The target is a pentapeptide repeat-containing protein from Actinomadura, possibly a single domain of it: MSGPDLKGVNLLEANLRRTVLLDSALTGAHLTGADLEHANLANAVLHHANLKGVKLWGASLRGADLRGVIGMSEQQIRAVARVDERTRF

The starting binder is a nanobody (VHH): QVQLVESGGGLVQAGGSLRLSCAASGILSSDSIMGWYRQAPGKERELVAGISSSDGYTYYADSVKGRFTISRDNAKNTVYLQMNSLKPEDTAVYYCAAVDDSDDPTDYWGQGTQVTVSS

Predicted complex (target, then binder):
Amino acid sequence: MSGPDLKGVNLLEANLRRTVLLDSALTGAHLTGADLEHANLANAVLHHANLKGVKLWGASLRGADLRGVIGMSEQQIRAVARVDERTRF
Amino acid sequence: QVQLVESGGGLVQAGGSLRLSCAASGILSSDSIMGWYRQAPGKERELVAGISSSDGYTYYADSVKGRFTISRDNAKNTVYLQMNSLKPEDTAVYYCAAVDDSDDPTDYWGQGTQVTVSS
């Protein structure tokens, strides 16, 4: 609610390093190849977002909702990003 | 706070193997993430592999899938990168990296270890 509304946005290969995307709406976003290293995606809603080739090292996904994402598995995401018990896969 | 010390780099012929080690001193949270980056001359650094501390989940860059294996020994606070079937394209400085699970996550880096793969 309080974050930016970016549903379906085309962010192909965007440089989003360290960007604050707290509480953002990213349902269906096209993030293929984007650089989200250390980005703050806490509580973001990423339903069905395309994460193929995304650089996610150190990003915060605490409380984020990743149900339906494609391009990265839960295992891959947990290996590079920060999650907590509220994070949904 | 946390210091990362890499070892195991060197010169190896194509098709050969090396095992890198990264020992972490200090305290990392139970949800920390450790991994390996590399940087070849004139190129941007590249995440090669990552591993979660609590669950052992792994990530591999496509360029190394099936050839490299990351593993972690939590008792020794050490992460390993087994590199098999090495190619000249794997020549780079390899850096150990860690992200601590805190409200303001901090990125820790080792000093780097050179891997050179000759043809």
């Amino acid at each position: 609610m309080s974050g930016p509304d970016l549903k379906g946005v085309n962010l192909l290969e965007a440089n989003l390093r360290r960007t604050v995307l707290l509480d953002s709406a990213l349902t269906g976003a096209h993030l293929t190849g984007a650089d989200l290293e250390h980005a703050n995606l806490a509580n973001a809603v990423l339903h069905h977002a395309n994460l193929k080739g995304v650089k996610l090292w150190g990003a915060s996904l605490r409380g984020a909702d990743l149900r339906g994402v494609i391009g990265m598995s839960e295992q891959q995401i947990r290996a590079v990003a920060r999650v907590d018990e509220r994070t949904r896969f | 706070q946390v210091q990362l010390v890499e070892s195991g780099g060197g010169l190896v012929q194509a098709g050969g193997s090396l095992r890198l080690s990264c020992a972490a001193s200090g305290i990392l949270s139970s949800d920390s993430i450790m991994g390996w980056y590399r940087q070849a001359p004139g190129k941007e650094r590249e995440l090669v592999a990552g591993i979660s501390s609590s669950d052992g989940y792994t990530y591999y860059a496509d360029s190394v899938k099936g050839r490299f294996t990351i593993s972690r020994d939590n008792a020794k606070n050490t992460v390993y990168l087994q590199m098999n079937s090495l190619k000249p394209e794997d020549t780079a400085v390899y850096y150990c990296a860690a992200v601590d699970d805190s409200d303001d996550p901090t990125d820790y880096w080792g000093q780097g270890t050179q891997v050179t793969v000759s043809s």

The site combines target loops, which carry E37, H38, W57, R62 and R82, with a helical stretch including Q75 to V80. Initially, binder I33, Y37, L47, A97 and V99 surround target W57. The binder's Y57 and Y59 lie against the helix, and its aspartates pair with target R62, R78 and R82. Numbering is sequential along each chain, not an antibody scheme. All structures and binding changes here come from computation, and none was measured in the laboratory.

## Position 34

Changing M to R at position 34, in CDR1, makes predicted binding stronger. Both side chains only graze target W57, and the one new contact puts binder R45 near the like-charged target R17, so the contacts do not explain the gain. R34 is carried forward.

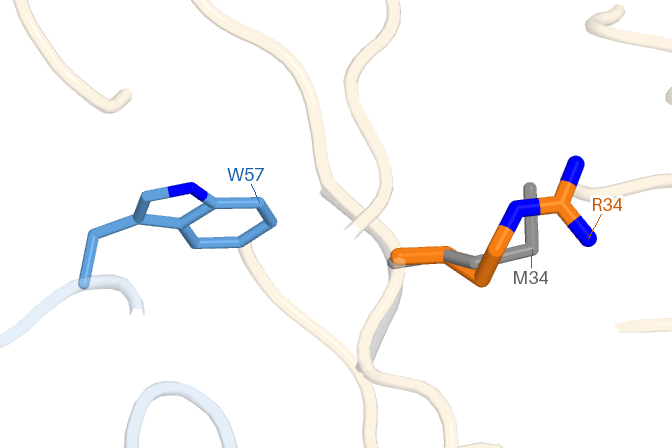
M to R at position 34 near target W57, with the old side chain gray, the new one orange and target residues blue. The close-ups each come from a single predicted structure, whose polar contacts are dashed; the description keeps to bonds found in a majority of the models.

## Positions 52 and 99

S to R at position 52 (CDR2) with V to Q at position 99 (CDR3) is predicted to stabilize the complex. Serine hardly reaches the target, whereas R52 lies against target R78 despite their shared charge. Q99 keeps valine's contact with target W57 and adds hydrogen bonds to target R82 and the V80 backbone. These may outweigh some packing lost elsewhere, though neither substitution can be credited alone. Both are kept.

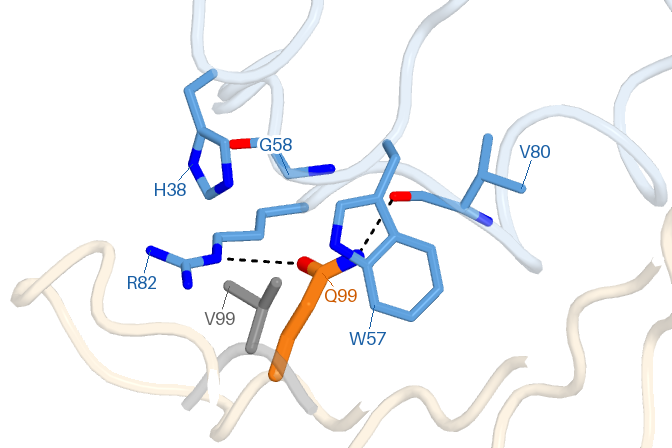
V to Q at position 99, with target H38, W57, G58, V80 and R82.

## Position 106

T to R at position 106, in CDR3, leaves predicted binding about the same. Threonine brushes target R82 and arginine finds no steady partner, suggesting that this position contributes little. T106 stays.

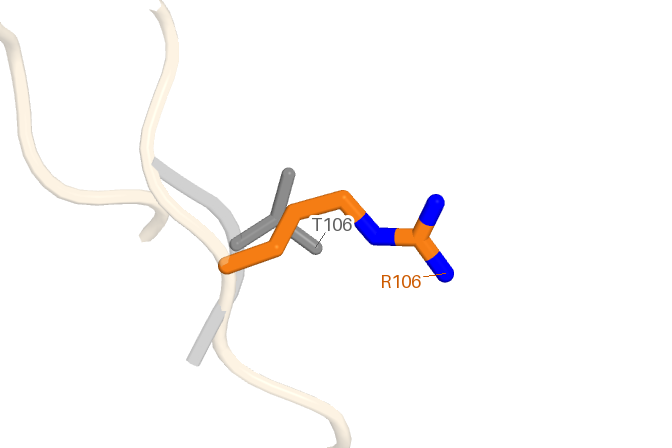
T to R at position 106, with no target residue close enough to draw.

## Position 50

With G to E at position 50, in CDR2, the variant is expected to be a much weaker binder. Glycine sits at the edge of target A79. Glutamate packs against and hydrogen-bonds to target H38 and W57, but in a different binding pose, probably because the original leaves it no room.

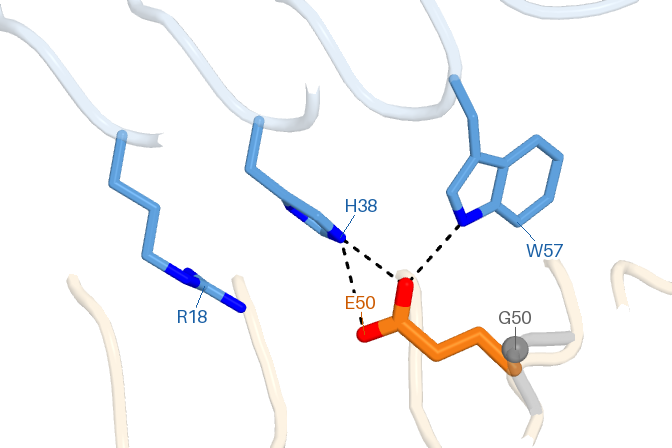
G to E at position 50, with the old binder laid onto the new pose beside target R18, H38 and W57.

## Position 97

A to E at position 97, in CDR3, is computed to be highly unfavorable. Alanine rests against target W57, and with glutamate no reliable pose emerges. A larger, charged group likely fits poorly against the indole ring.

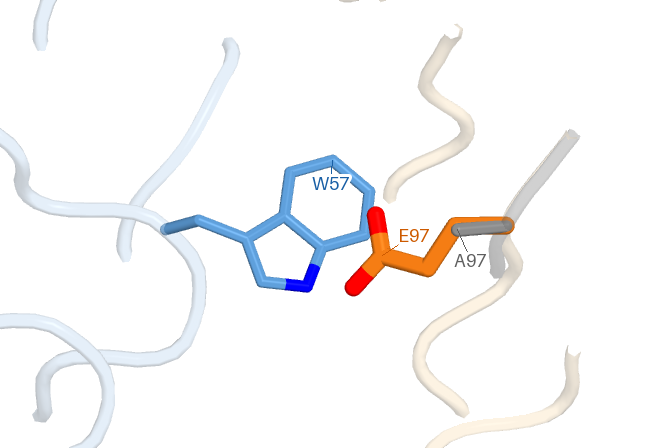
A to E at position 97, laid onto the earlier pose beside target W57.

## Positions 52 and 99

The variant with R to L at position 52 and Q to N at position 99 is predicted to bind far worse. Leucine still packs against target R78. Asparagine touches target W57 and hydrogen-bonds to R82, but loses glutamine's bond to the target V80 backbone. Its shorter reach may matter, although leucine could also be responsible.

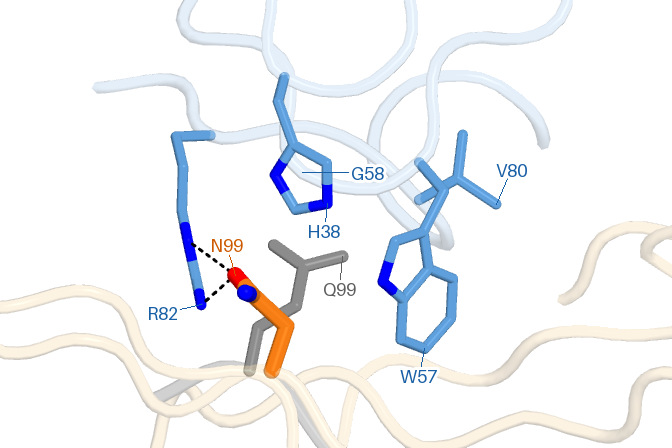
Q to N at position 99, with target H38, W57, G58, V80 and R82.

## Position 102

Predicted binding is essentially unchanged by S to L at position 102, in CDR3. Serine skims target R82, and leucine skims R62 and R82, apparently burying too little surface to matter. S102 is retained.

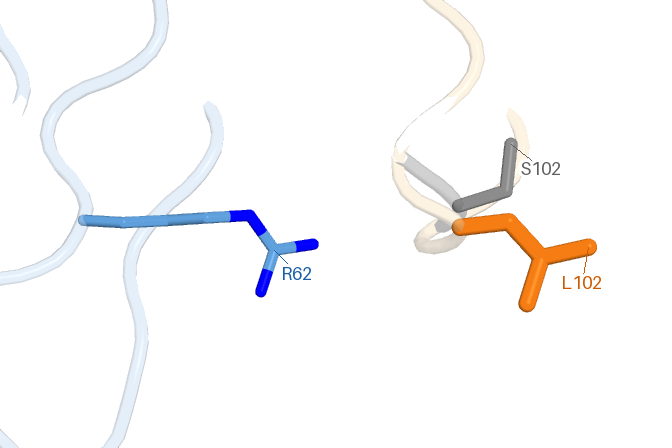
S to L at position 102, near target R62.

## Position 97

A to F at position 97 is predicted to destabilize the complex severely. Alanine's contact with target W57 gives way to an uncertain pose. Since both an aromatic and an acidic replacement fare badly, size is the likely constraint.

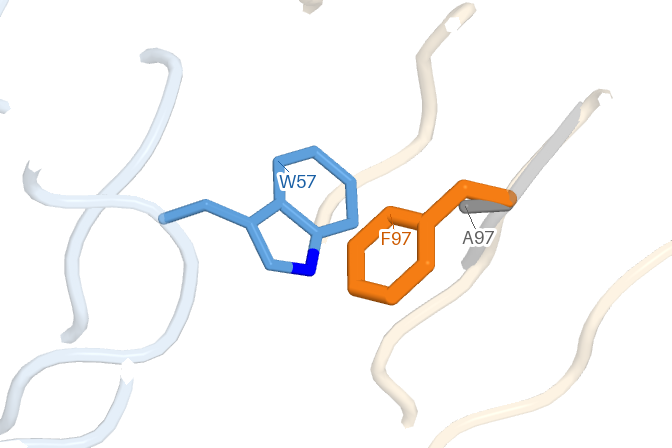
A to F at position 97, laid onto the earlier pose beside target W57.

## Positions 57 and 105

Y to H at position 57 (CDR2) with P to G at position 105 (CDR3) has little effect on predicted binding. Histidine packs against target Q75 and R78 as tyrosine does, and glycine, like proline, only grazes target H38 and R82. Neither original side chain seems essential, but the best design so far stands.

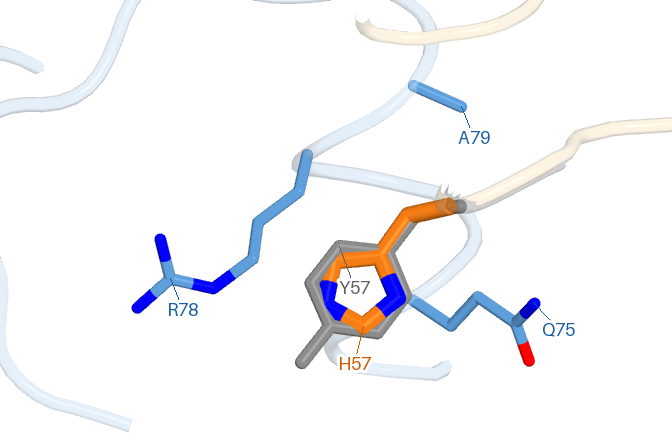
Y to H at position 57, with target Q75, R78 and A79.

## Positions 34 and 59

Predicted binding is much weaker with R to E at position 34 and Y to F at position 59, in CDR2. Y59 normally covers target M72, Q76 and V80, but this variant has no dependable pose. The charge reversal at 34, the missing hydroxyl at 59, or both may be responsible.

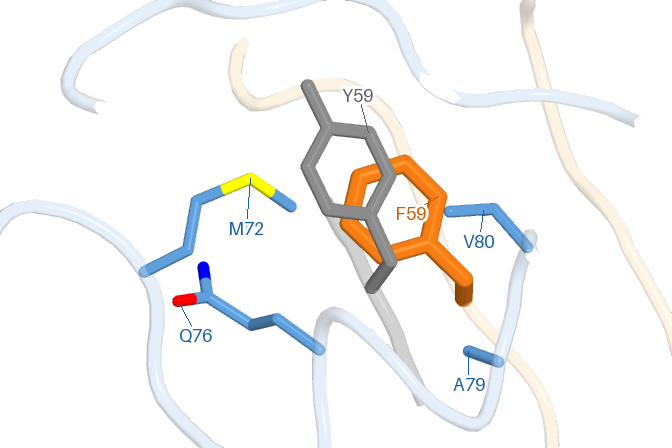
Y to F at position 59, with target M72, Q76, A79 and V80.

## Positions 35 and 59

G to F at position 35 (CDR1) with Y to N at position 59 is computed to be strongly unfavorable, and the binder cannot be placed with confidence. Phenylalanine may crowd target W57, which glycine just touches, while asparagine lacks the broad ring that covers target M72 and V80.

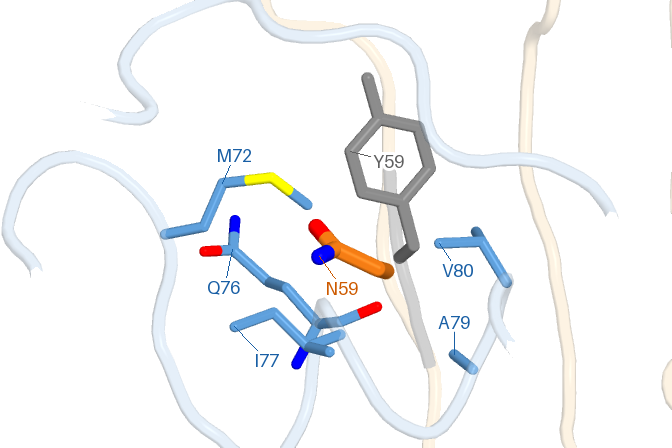
Y to N at position 59, laid onto the earlier pose with target M72, Q76, I77, A79 and V80.

## Positions 57 and 98

With Y to D at position 57 and A to M at position 98, in CDR3, the nanobody is predicted to bind better. Aspartate keeps the contact with target Q75 and replaces packing on target R78 with a salt bridge. Binder D55 also pairs with that arginine, and binder R52 gains a hydrogen bond to the target A81 backbone. Methionine, like alanine, scarcely meets target W57. Charge pairing is thus the plausible cause, though it is not tested alone. This becomes the best design so far.

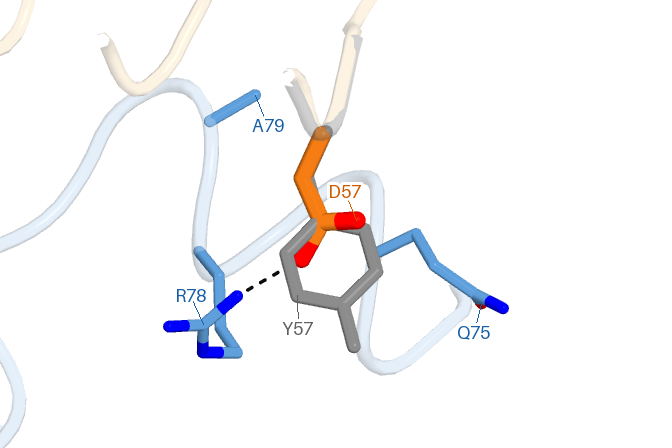
Y to D at position 57, with target Q75, R78 and A79.

## Position 34

R to K at position 34 makes no appreciable difference to predicted binding. Lysine preserves the positive charge and the marginal contact with target W57, so either basic residue appears to serve. R34 remains.

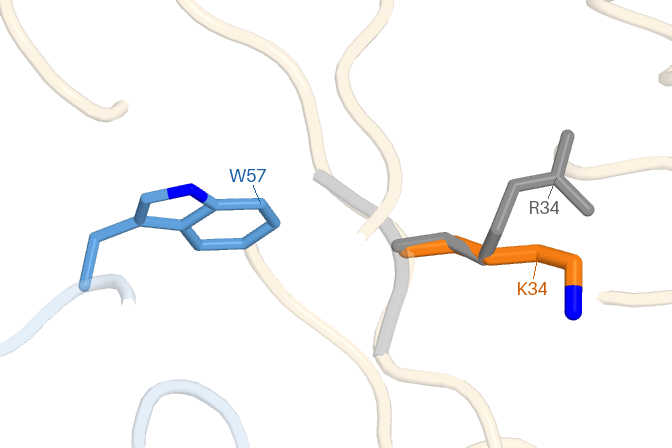
R to K at position 34, near target W57.

## Positions 35 and 55

Combining G to I at position 35 with D to F at position 55, in CDR2, is expected to give a far weaker binder. No convincing pose forms. Isoleucine adds bulk beside target W57, and phenylalanine cannot make aspartate's salt bridge to target R78; either could explain the loss.

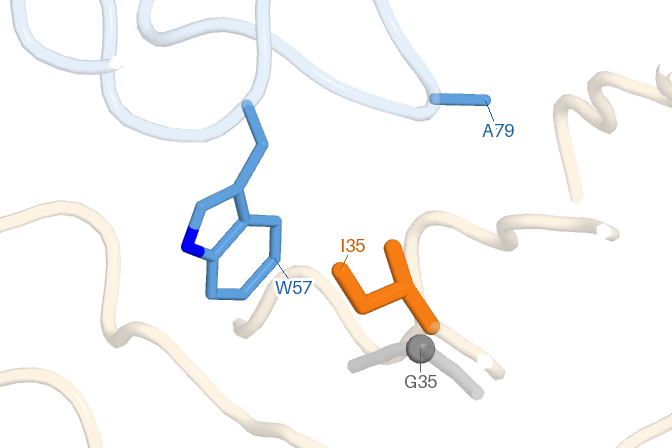
G to I at position 35, with target W57 and A79.

## Positions 33 and 99

I to P at position 33 (CDR1) with Q to D at position 99 is predicted to destabilize the complex greatly. Proline keeps isoleucine's contacts with target W57, V80 and A81 and adds A79. Aspartate gains a salt bridge to target R82, but the hydrogen bonds from binder positions 99 and 52 to the target V80 and A81 backbone disappear. Those bonds may be worth more than the new charge pair, and proline may also distort its loop.

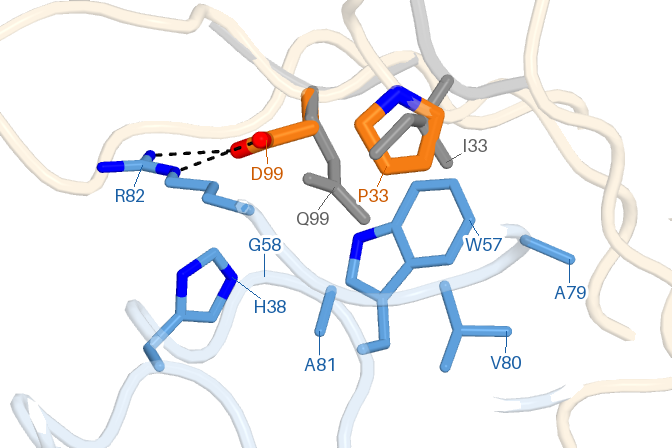
I to P at position 33 and Q to D at position 99, with target H38, W57, G58 and A79 to R82.

## Positions 35 and 52

G to Y at position 35 with R to W at position 52 makes predicted binding much weaker and the pose uncertain. Tyrosine puts a large ring where glycine borders target W57. Tryptophan is unlikely to reproduce arginine's hydrogen bonds to the backbone of target R78 and A81. The two effects cannot be separated.

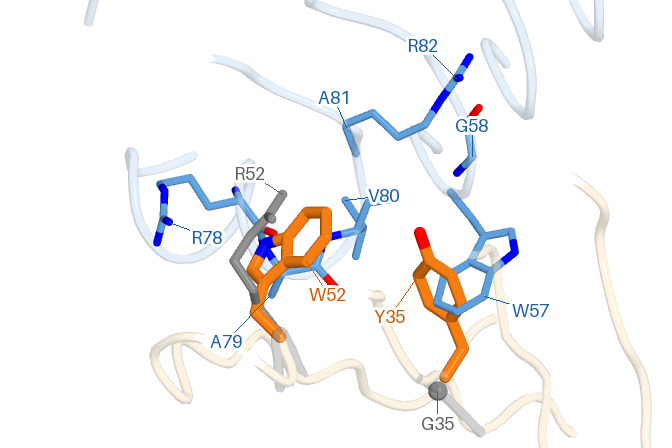
R to W at position 52 and G to Y at position 35, laid onto the earlier pose with target W57, G58 and R78 to R82.

## Position 59

On its own, Y to R at position 59 is computed to be very unfavorable, leaving no trustworthy pose. A flexible, charged side chain is probably a poor substitute for the ring over target M72, Q76 and V80, a largely nonpolar patch.

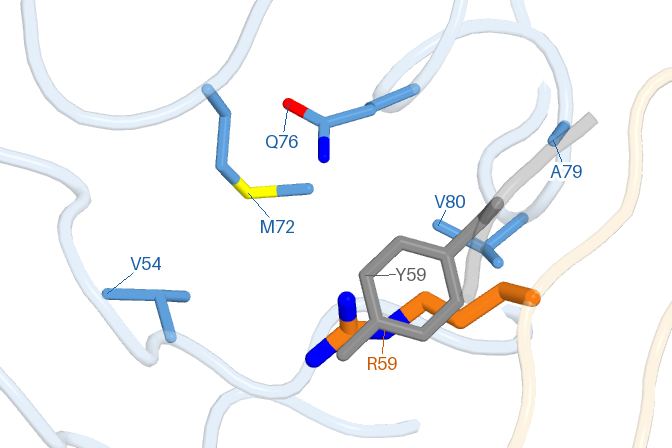
Y to R at position 59, with target V54, M72, Q76, A79 and V80.

## Positions 34 and 50

The variant with R to M at position 34 and G to I at position 50 is predicted to bind much worse and has no well-defined pose. Restoring methionine beside target W57 undoes an earlier gain. Isoleucine may also lack room next to target A79, consistent with the result for glutamate.

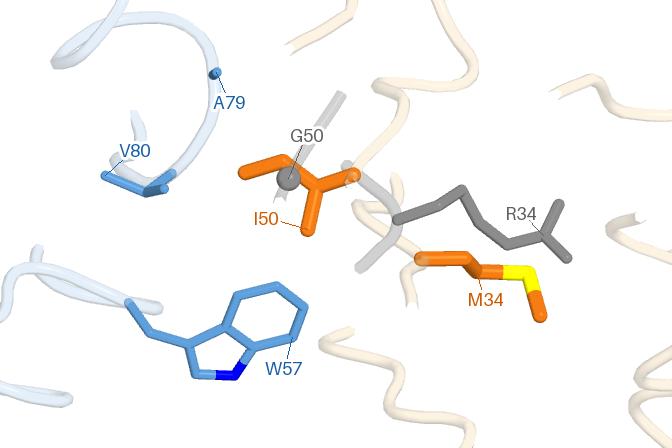
G to I at position 50 and R to M at position 34, with target W57, A79 and V80.

## What the target favors

The best design overall carries R34, R52, D57, M98 and Q99. It has a confidently modelled interface and is predicted to bind far better than the start: QVQLVESGGGLVQAGGSLRLSCAASGILSSDSIRGWYRQAPGKERELVAGIRSSDGDTYYADSVKGRFTISRDNAKNTVYLQMNSLKPEDTAVYYCAMQDDSDDPTDYWGQGTQVTVSS

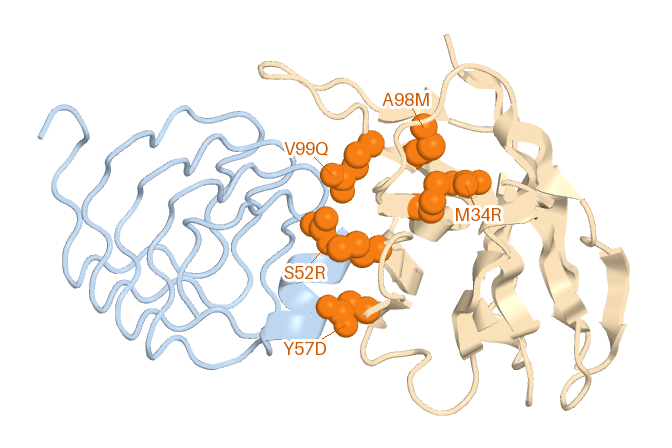
The final complex, with the target pale blue, the binder pale orange and side chains that differ from the start as orange spheres.

The predictions favor a close fit around target W57, supplied by binder I33, Y37, L47, Q99, D107 and a small A97, with tyrosine at binder position 59 covering target M72, Q76 and V80. They also favor long polar side chains, R52 and Q99, that reach the target backbone at R78, V80 and A81, although these are only tested alongside other substitutions. Binder acids complement the target's arginines: D55 and D57 meet R78, D101 meets R62, and E44 meets R17. A basic residue is preferred at binder position 34 for reasons the contacts do not reveal, while 102, 105 and 106 appear tolerant.

The main things to avoid are enlarging binder A97 or G50 and giving up the tyrosine at 59. Bulk at 35 and shorter side chains at 99 also look risky, though that evidence comes only from paired substitutions.